Q: The target is a bacterial peptidyl-prolyl cis-trans isomerase: MAEITTESGLIYEDVTPGTGDEAKAGQRVSVHYTGWLTDGTKFDSSKDRNDPFAFPLGAGHVIKGWDEGVQGMKTGGVRKLTIPPHLGYGARGAGGVIPPNATLVFEVELLQVS

The starting nanobody, numbered sequentially along its chain, is: QLQLVESGGGLVQPGGSLRLSCEASGSIDINDIMAWYRQAPGKQRELVAWINVGGGTNYADSVKGRFTISRDNAKNTVYLQMNSLRPEDTAIYYCAAKQILTVRDRTHWGKGTPVTVSS

Co-folded model of the target and the binder:
Amino acid sequence: MAEITTESGLIYEDVTPGTGDEAKAGQRVSVHYTGWLTDGTKFDSSKDRNDPFAFPLGAGHVIKGWDEGVQGMKTGGVRKLTIPPHLGYGARGAGGVIPPNATLVFEVELLQVS
Amino acid sequence: QLQLVESGGGLVQPGGSLRLSCEASGSIDINDIMAWYRQAPGKQRELVAWINVGGGTNYADSVKGRFTISRDNAKNTVYLQMNSLRPEDTAIYYCAAKQILTVRDRTHWGKGTPVTVSS
């Protein structure tokens, strides 16, 4: 699948297109994800916990790159997100775990929309 | 509520070793990354090491090769093995549980356990 760069600078690629319900802002979504820094460091994965992550989409609960990048996924789909710093944690980073000005890479699997 | 209880701190001579423990308890595990931070008198709190649920680790340069973070997921406990201790390792050591994805600061902190390295 081709990479798409949005007007915000988000880059995404549908690794597996989904076939079910489409995720839209205002809905609650449940996902599995894995996140890396660009040097390959895996900093987080819901699969390591065997515990899907649920959040209200488009509500500012998660980083901007997720609120934008998960919209339009369909259930069963897997999307790779490459999130520039201004859509992630910016110059501040996150407690040393995410360094300043980090680009983040995620794979997100949409499990459910409700 | 998630609670973090540190133990294992104390007074030790230079070159000695300590093992810190941090037991997490609560009704849900809302934090994916466990970390140790430390704060020496007059200094800012600094990251020492972190470990994710899958066992991936990262260390501050000042402690690489001397400290080892590990995790027992069944006990929801994180350890910091501190070897070859130096006087500059003197600090209060804090266990923390941190969510990365949410934009709100959801870091849970322990009360800290003091470590003094002195001859």
């Amino acid at each position: 699948m081709a990479e798409i760069t949005t007007e915000s600078g988000l880059i995404y690629e549908d690794v597996t297109p989904g076939t079910g319900d489409e995720a839209k802002a205002g809905q609650r979504v449940s996902v599995h994800y894995t996140g890396w820094l660009t040097d390959g460091t895996k900093f987080d994965s819901s699969k390591d916990r065997n515990d899907p992550f649920a959040f209200p989409l488009g509500a500012g609960h998660v980083i901007k790159g997720w609120d934008e990048g998960v919209q339009g996924m369909k259930t069963g789909g897997v999307r790779k997100l490459t999130i520039p710093p201004h859509l992630g944690y910016g110059a501040r980073g996150a407690g040393g775990v995410i360094p300043p000005n980090a680009t983040l890479v995620f794979e997100v699997e949409l499990l459910q929309v409700s | 509520q998630l609670q973090l209880v540190e133990s294992g701190g104390g007074l030790v001579q230079p070159g000695g070793s300590l093992r810190l423990s941090c037991e997490a308890s609560g009704s849900i595990d809302i934090n994916d990354i466990m970390a140790w931070y430390r704060q020496a008198p007059g200094k800012q709190r600094e990251l020492v090491a972190w470990i994710n649920v899958g066992g991936g680790t990262n260390y501050a340069d000042s402690v690489k090769g001397r400290f080892t973070i590990s995790r027992d997921n069944a006990k929801n406990t994180v350890y910091l093995q501190m070897n070859s201790l130096r006087p500059e390792d003197t600090a209060i050591y804090y266990c923390a549980a941190k969510q990365i994805l949410t934009v709100r600061d959801r870091t849970h902190w322990g009360k800290g356990t003091p470590v003094t390295v002195s001859s």

A: Every structure and outcome here comes from computation, and none from measurement.

Q: What does p.Asn52Lys/p.Val103Asn do to the binder?

A: It is predicted to bind worse. Asn52 in CDR2 originally hydrogen-bonds to the backbone of target Lys42, while Val103 in CDR3 rests against target His61, Val62 and Ile63. The variant cannot be placed reliably, so neither edit can be singled out.

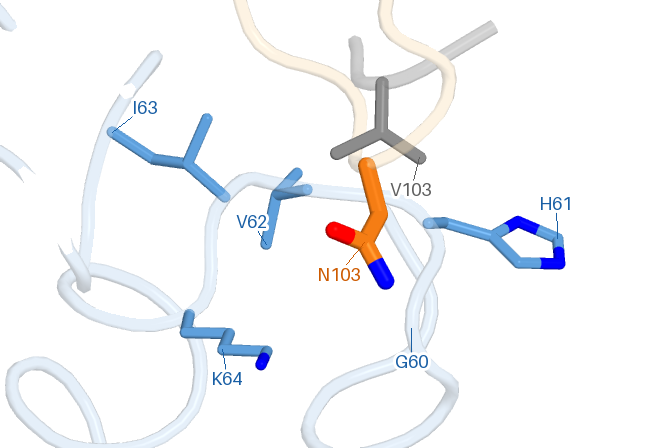
p.Val103Asn near target His61, Val62 and Ile63, with the old side chain gray, the new one orange and the target blue. Throughout, dashed lines are the polar contacts of just the one model drawn; some don't hold up in repeat predictions, and the text doesn't count them.

Q: And p.Ile100Leu/p.Thr102Val?

A: That pair is expected to reduce affinity. Binder Ile100 nestles among target Phe43, Tyr89, Val97 and Ile98, whereas binder Thr102 only grazes the surface. Leucine's different branching may fit less well, but the new contacts are uncertain.

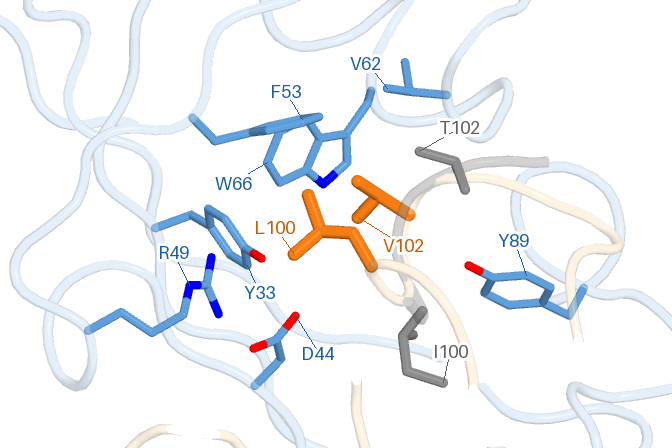
p.Ile100Leu/p.Thr102Val with target Phe53, Val62 and Tyr89.

Q: What about p.Asn52Asp alone?

A: It is predicted to be damaging. No dependable pose emerges, but aspartate lacks asparagine's amide hydrogen-bond donor, which could cost the bond to the backbone of target Lys42.

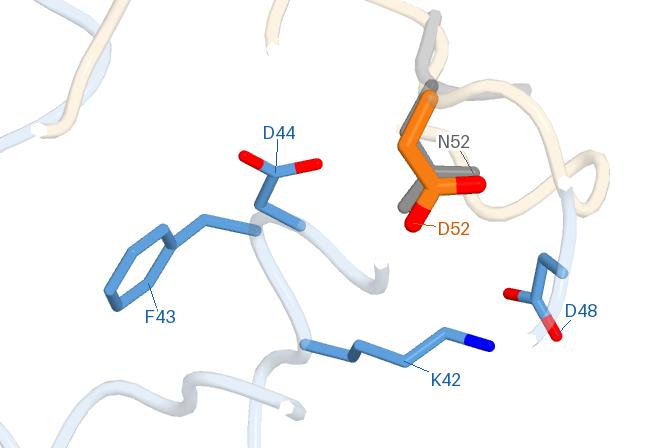
p.Asn52Asp with target Lys42, Phe43, Asp44 and Asp48.

Q: How does p.Trp50Asp/p.Leu101Met fare?

A: This design is predicted to bind worse. Binder Trp50 covers target Thr41, Phe43 and Val97, and binder Leu101 occupies an aromatic pocket of target Tyr33, Phe53, Trp66 and Phe106. Either nonpolar fit might suffer, though the new arrangement is unresolved.

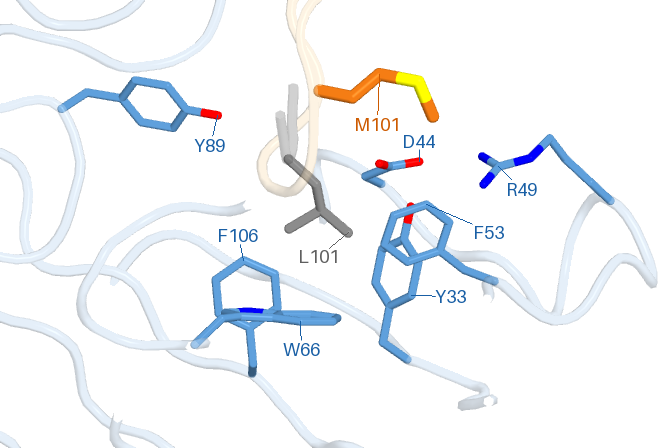
p.Leu101Met among target Tyr33, Phe53, Trp66 and Phe106.

Q: What happens with p.Val53Ser?

A: It is expected to enhance affinity, and this becomes the working design. In CDR2, valine touches target Asp48 and Arg49, while serine keeps only the Arg49 contact. A small polar group may suit this charged patch better, even though binder Leu101 loses its backbone hydrogen bond to target Tyr89.

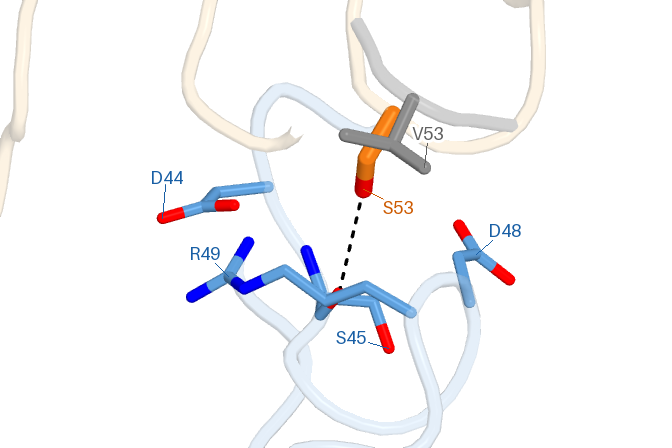
p.Val53Ser with target Ser45, Asp48 and Arg49.

Q: And adding p.Gly56Arg/p.Val103Ala?

A: The result is predicted to bind far worse. Where glycine has no stable contact, binder Arg56 forms a salt bridge with target Asp48 but approaches the like-charged target Lys42. Binder Ala103 no longer reaches target Ile63, and binder Ser53 leaves target Arg49. Repulsion and lost packing may both contribute.

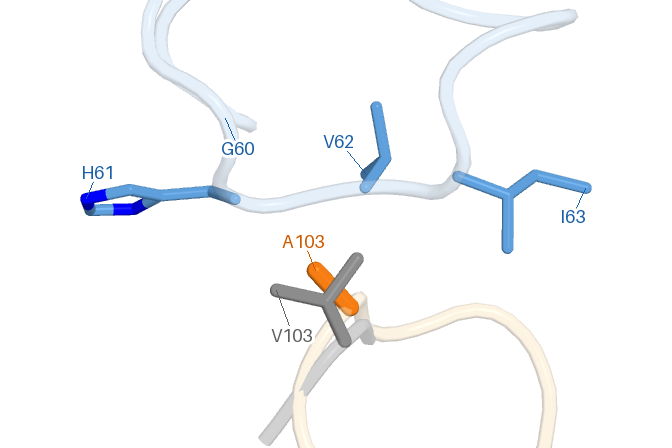
p.Val103Ala with target His61, Val62 and Ile63.

Q: What comes of p.Lys98Ile/p.Thr102Asn?

A: This CDR3 pair is predicted to be highly advantageous and joins the working design. Binder Lys98 leans on target Ala94, whereas isoleucine just brushes target Val97. Binder Asn102 keeps only a faint touch on target His61. Elsewhere, binder Ile100 trades target Tyr89 for Asp44, and binder Arg106 picks up that tyrosine. The loop may settle better, but these contacts hardly explain so large a gain.

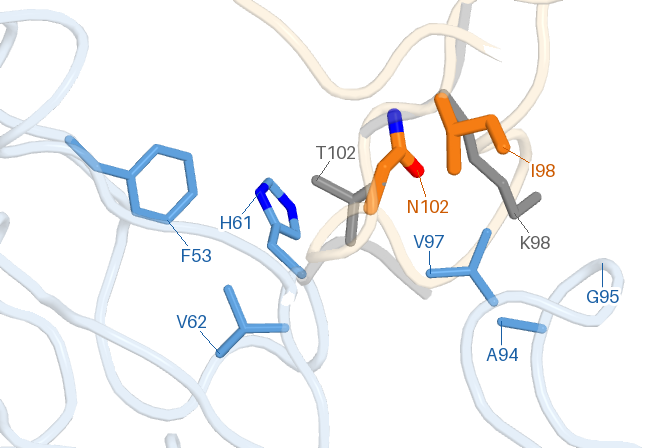
p.Lys98Ile/p.Thr102Asn with target His61, Ala94 and Val97.

Q: How about p.Asp32Thr/p.Val103Ala?

A: Together they are expected to reduce affinity sharply. Position 32 in CDR1 loses its light touch on target Arg49. Binder Ala103 gains a backbone hydrogen bond with target His61 but gives up Ile63, and binder Asn52 switches its bond from target Lys42 to Phe43. The shorter side chain at 103 is a plausible cause.

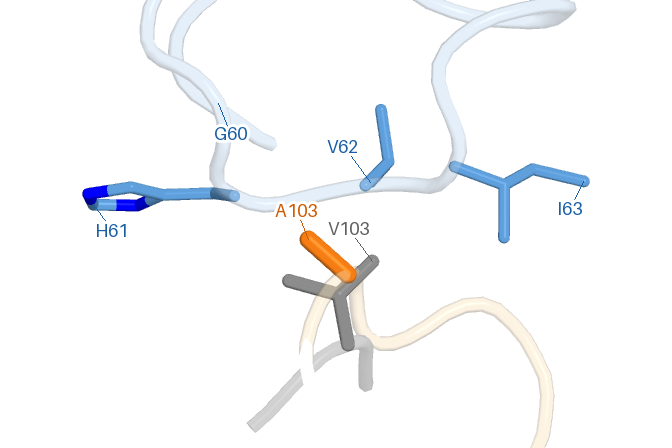
p.Val103Ala beside target Gly60 through Ile63.

Q: And p.Val103Ala/p.Arg104Glu?

A: This is predicted to be severely damaging. Alanine again falls short of target Ile63, while neither side chain at binder position 104 makes a lasting contact. The recurring pattern suggests that valine's bulk matters, although alanine is never tested alone and the charge reversal may contribute.

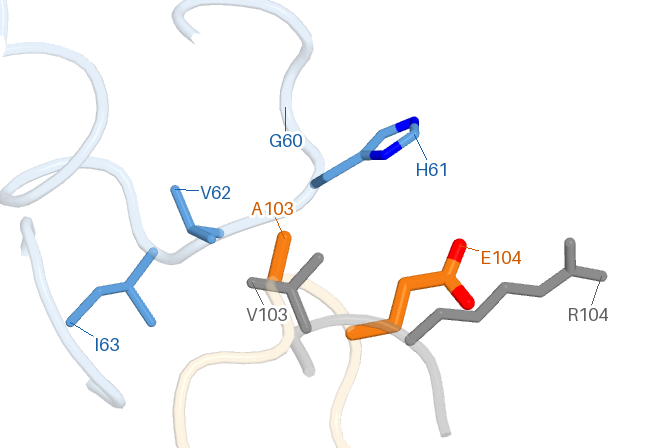
p.Val103Ala/p.Arg104Glu with target His61, Val62 and Ile63.

Q: What does p.Asn31Val do?

A: The design is predicted to bind worse. Asn31 in CDR1 lies against target Arg49, which valine scarcely reaches. Binder Asp32 also comes up against target Asp44, probably an unfavorable meeting of negative charges.

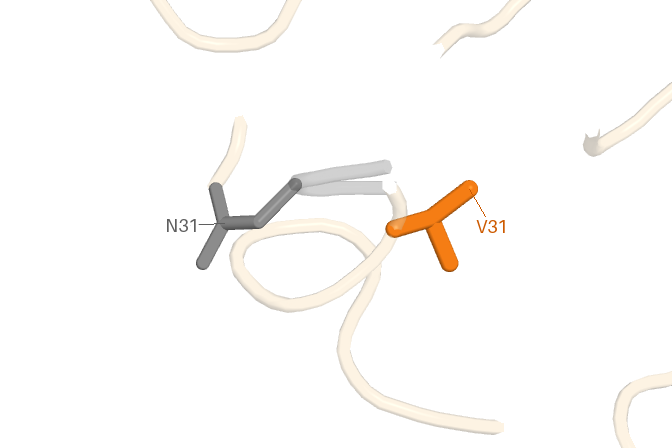
p.Asn31Val, with the old binder laid onto the new pose and no target residue close enough to draw.

Q: What about p.Asp29Lys/p.Asp32Thr?

A: It is predicted to bind better, so both edits enter the working design. Binder position 29 still makes no stable contact, position 32 still skims target Arg49, and binder Val103 loses target Ile63. The contacts do not explain the gain, though less negative charge in CDR1 may suit a surface bearing target Asp44 and Asp48. Evidently, losing the Ile63 contact is not always decisive.

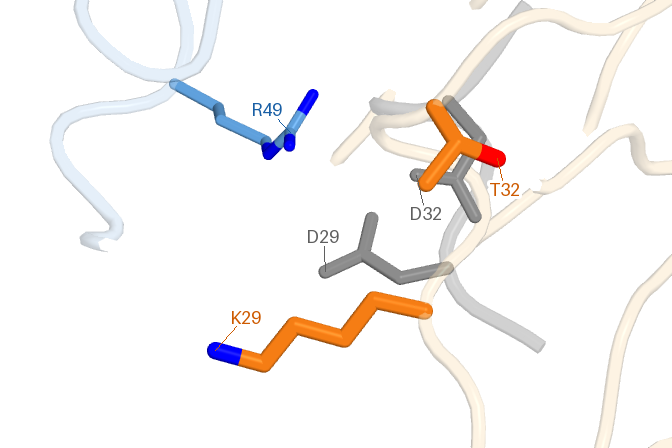
p.Asp29Lys/p.Asp32Thr with target Arg49.

Q: How does p.Trp50Pro/p.Ile98Val compare?

A: It is expected to reduce affinity greatly. Binder Pro50 keeps target Val97 but loses Thr41 and Phe43, and binder Val98 loses isoleucine's slight contact with target Val97. Removing the broad tryptophan ring is a likely cost, and proline may also distort the backbone.

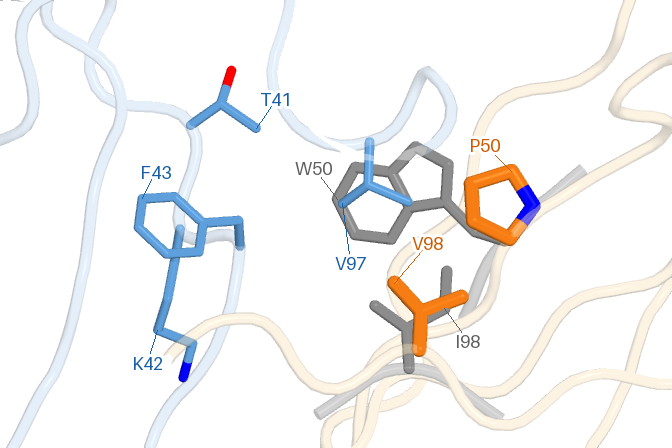
p.Trp50Pro/p.Ile98Val with target Thr41, Phe43 and Val97.

Q: And p.Asn52Thr/p.Arg106Tyr?

A: Far worse binding is predicted. Binder Thr52 touches target Phe43 instead of bonding to the Lys42 backbone, and binder Tyr106 meets target Ala94 instead of Tyr89. Binder Ile100 also loses target Val97. New hydrogen bonds elsewhere apparently do not compensate.

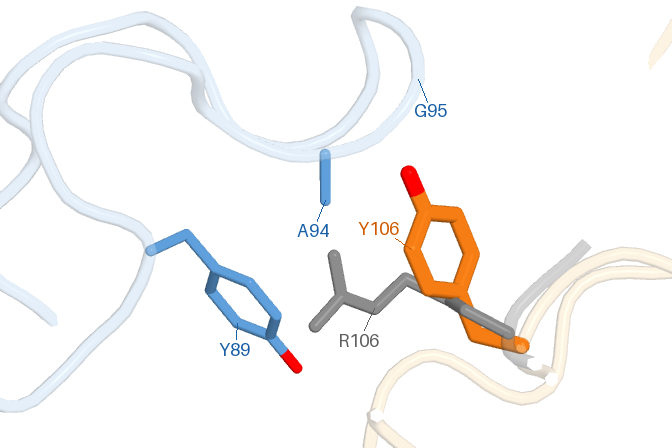
p.Arg106Tyr with target Tyr89, Ala94 and Gly95.

Q: What follows from p.Ile33Tyr/p.Val103Phe?

A: The pair is predicted to be very damaging. Binder Ile33 sits against target Asp44 and Val97, and binder Val103 against target His61 and Val62. Aromatic rings may be too bulky here, but there is no trustworthy pose to confirm it.

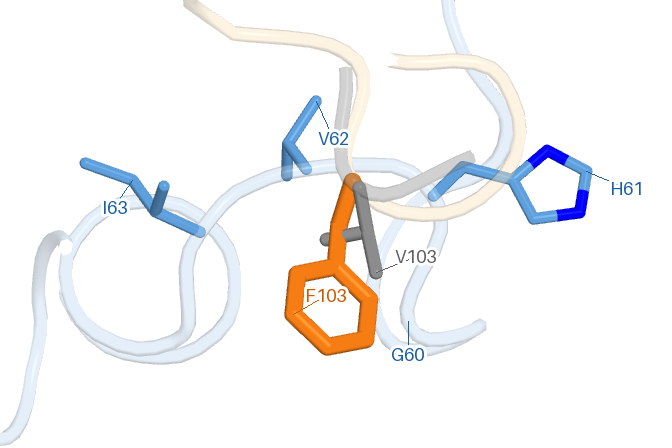
p.Val103Phe with target His61, Val62 and Ile63.

Q: And from p.Leu101Lys/p.Val103Phe?

A: That design is predicted to bind much worse. Of leucine's pocket contacts, binder Lys101 retains only target Phe53, and its charge lies near target Arg49. Binder Phe103 keeps the backbone bond to target His61 but rests only on Val62. A charged side chain probably suits the nonpolar pocket poorly.

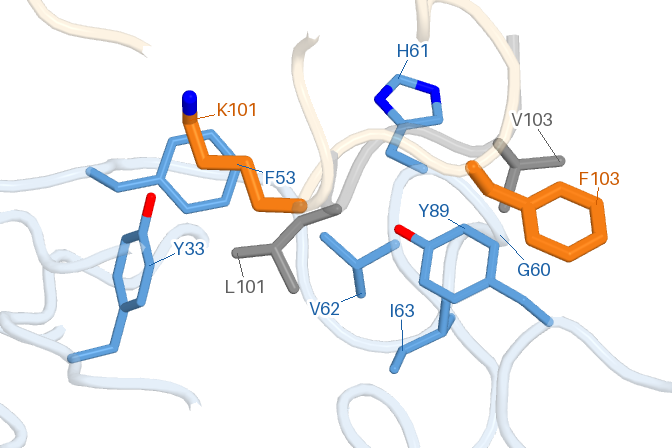
p.Leu101Lys/p.Val103Phe with target Tyr33, Phe53, His61 and Val62.

Q: How about p.Ile100Phe/p.Leu101Tyr?

A: These edits are expected to reduce affinity substantially. Binder Phe100 adds target Tyr89 and Ala94 while losing Asp44. Binder Tyr101 loses target Phe106 and Ile63, including the backbone bond to the latter. The larger rings may keep CDR3 from seating fully.

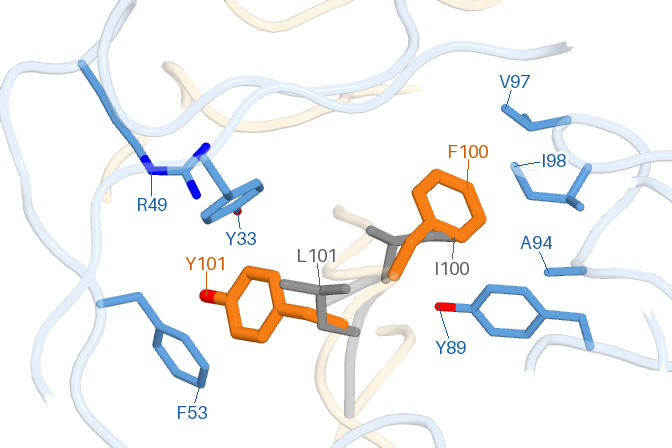
p.Ile100Phe/p.Leu101Tyr with target Tyr33, Phe53, Tyr89 and Ala94.

Q: What does p.Ile33Glu do?

A: It is predicted to be strongly damaging. Glutamate keeps isoleucine's contact with target Val97 but loses Asp44. A negative charge between a nonpolar residue and an acidic one is probably a poor match for both.

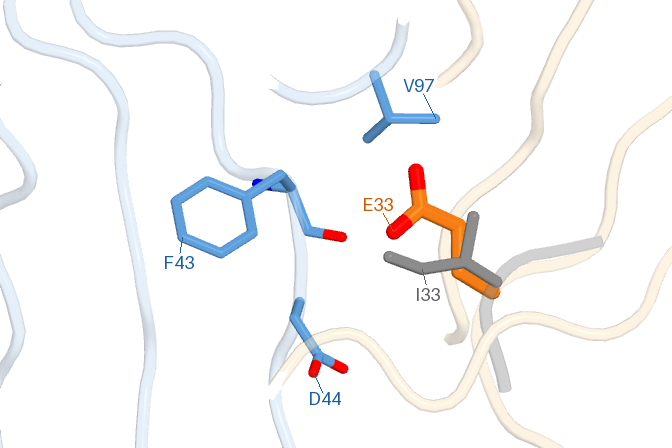
p.Ile33Glu with target Phe43, Asp44 and Val97.

Q: Which design is best overall?

A: The one carrying p.Asp29Lys/p.Asp32Thr/p.Val53Ser/p.Lys98Ile/p.Thr102Asn is predicted to bind far better than the start, with a confidently modelled interface. Its sequence is: QLQLVESGGGLVQPGGSLRLSCEASGSIKINTIMAWYRQAPGKQRELVAWINSGGGTNYADSVKGRFTISRDNAKNTVYLQMNSLRPEDTAIYYCAAIQILNVRDRTHWGKGTPVTVSS

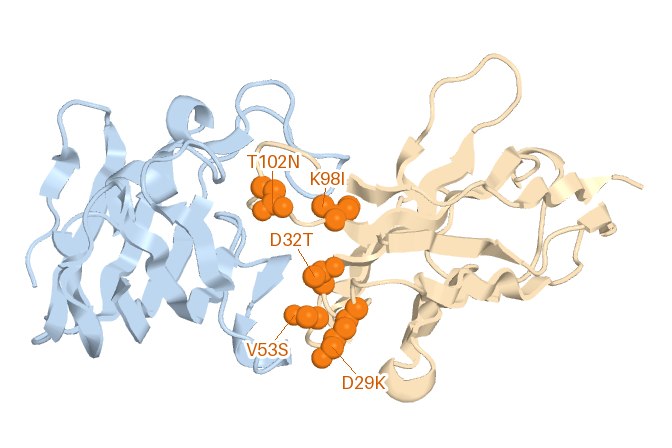
The final complex, with the target pale blue, the binder pale orange and side chains that differ from the start as orange spheres.

Q: What does this target want from a binder?

A: The predictions favor aliphatic side chains in CDR3: Leu101 in the target's aromatic pocket, Ile100 against target Phe43, Val97 and Ile98, and Val103 beside target His61 and Val62, each also making a backbone hydrogen bond. Binder Trp50 and Ile33 add nonpolar packing around target Val97, while framework Tyr37 and Leu47 meet target Gly95 and Gly96.

Around that core, they favor polar binder residues: Asn52 and Ser53 bonding to the target backbone, Asn31 against target Arg49, and Arg106 against target Tyr89. The binder's Ile98 with Asn102, and Lys29 with Thr32, are supported only as pairs.

They disfavor acidic residues at binder positions 33 and 52, and valine at 31. Less certainly, since those edits come in pairs, they argue against replacing Trp50, putting a charge at 101, placing aromatic rings at 100, 101 or 103, or shrinking Val103.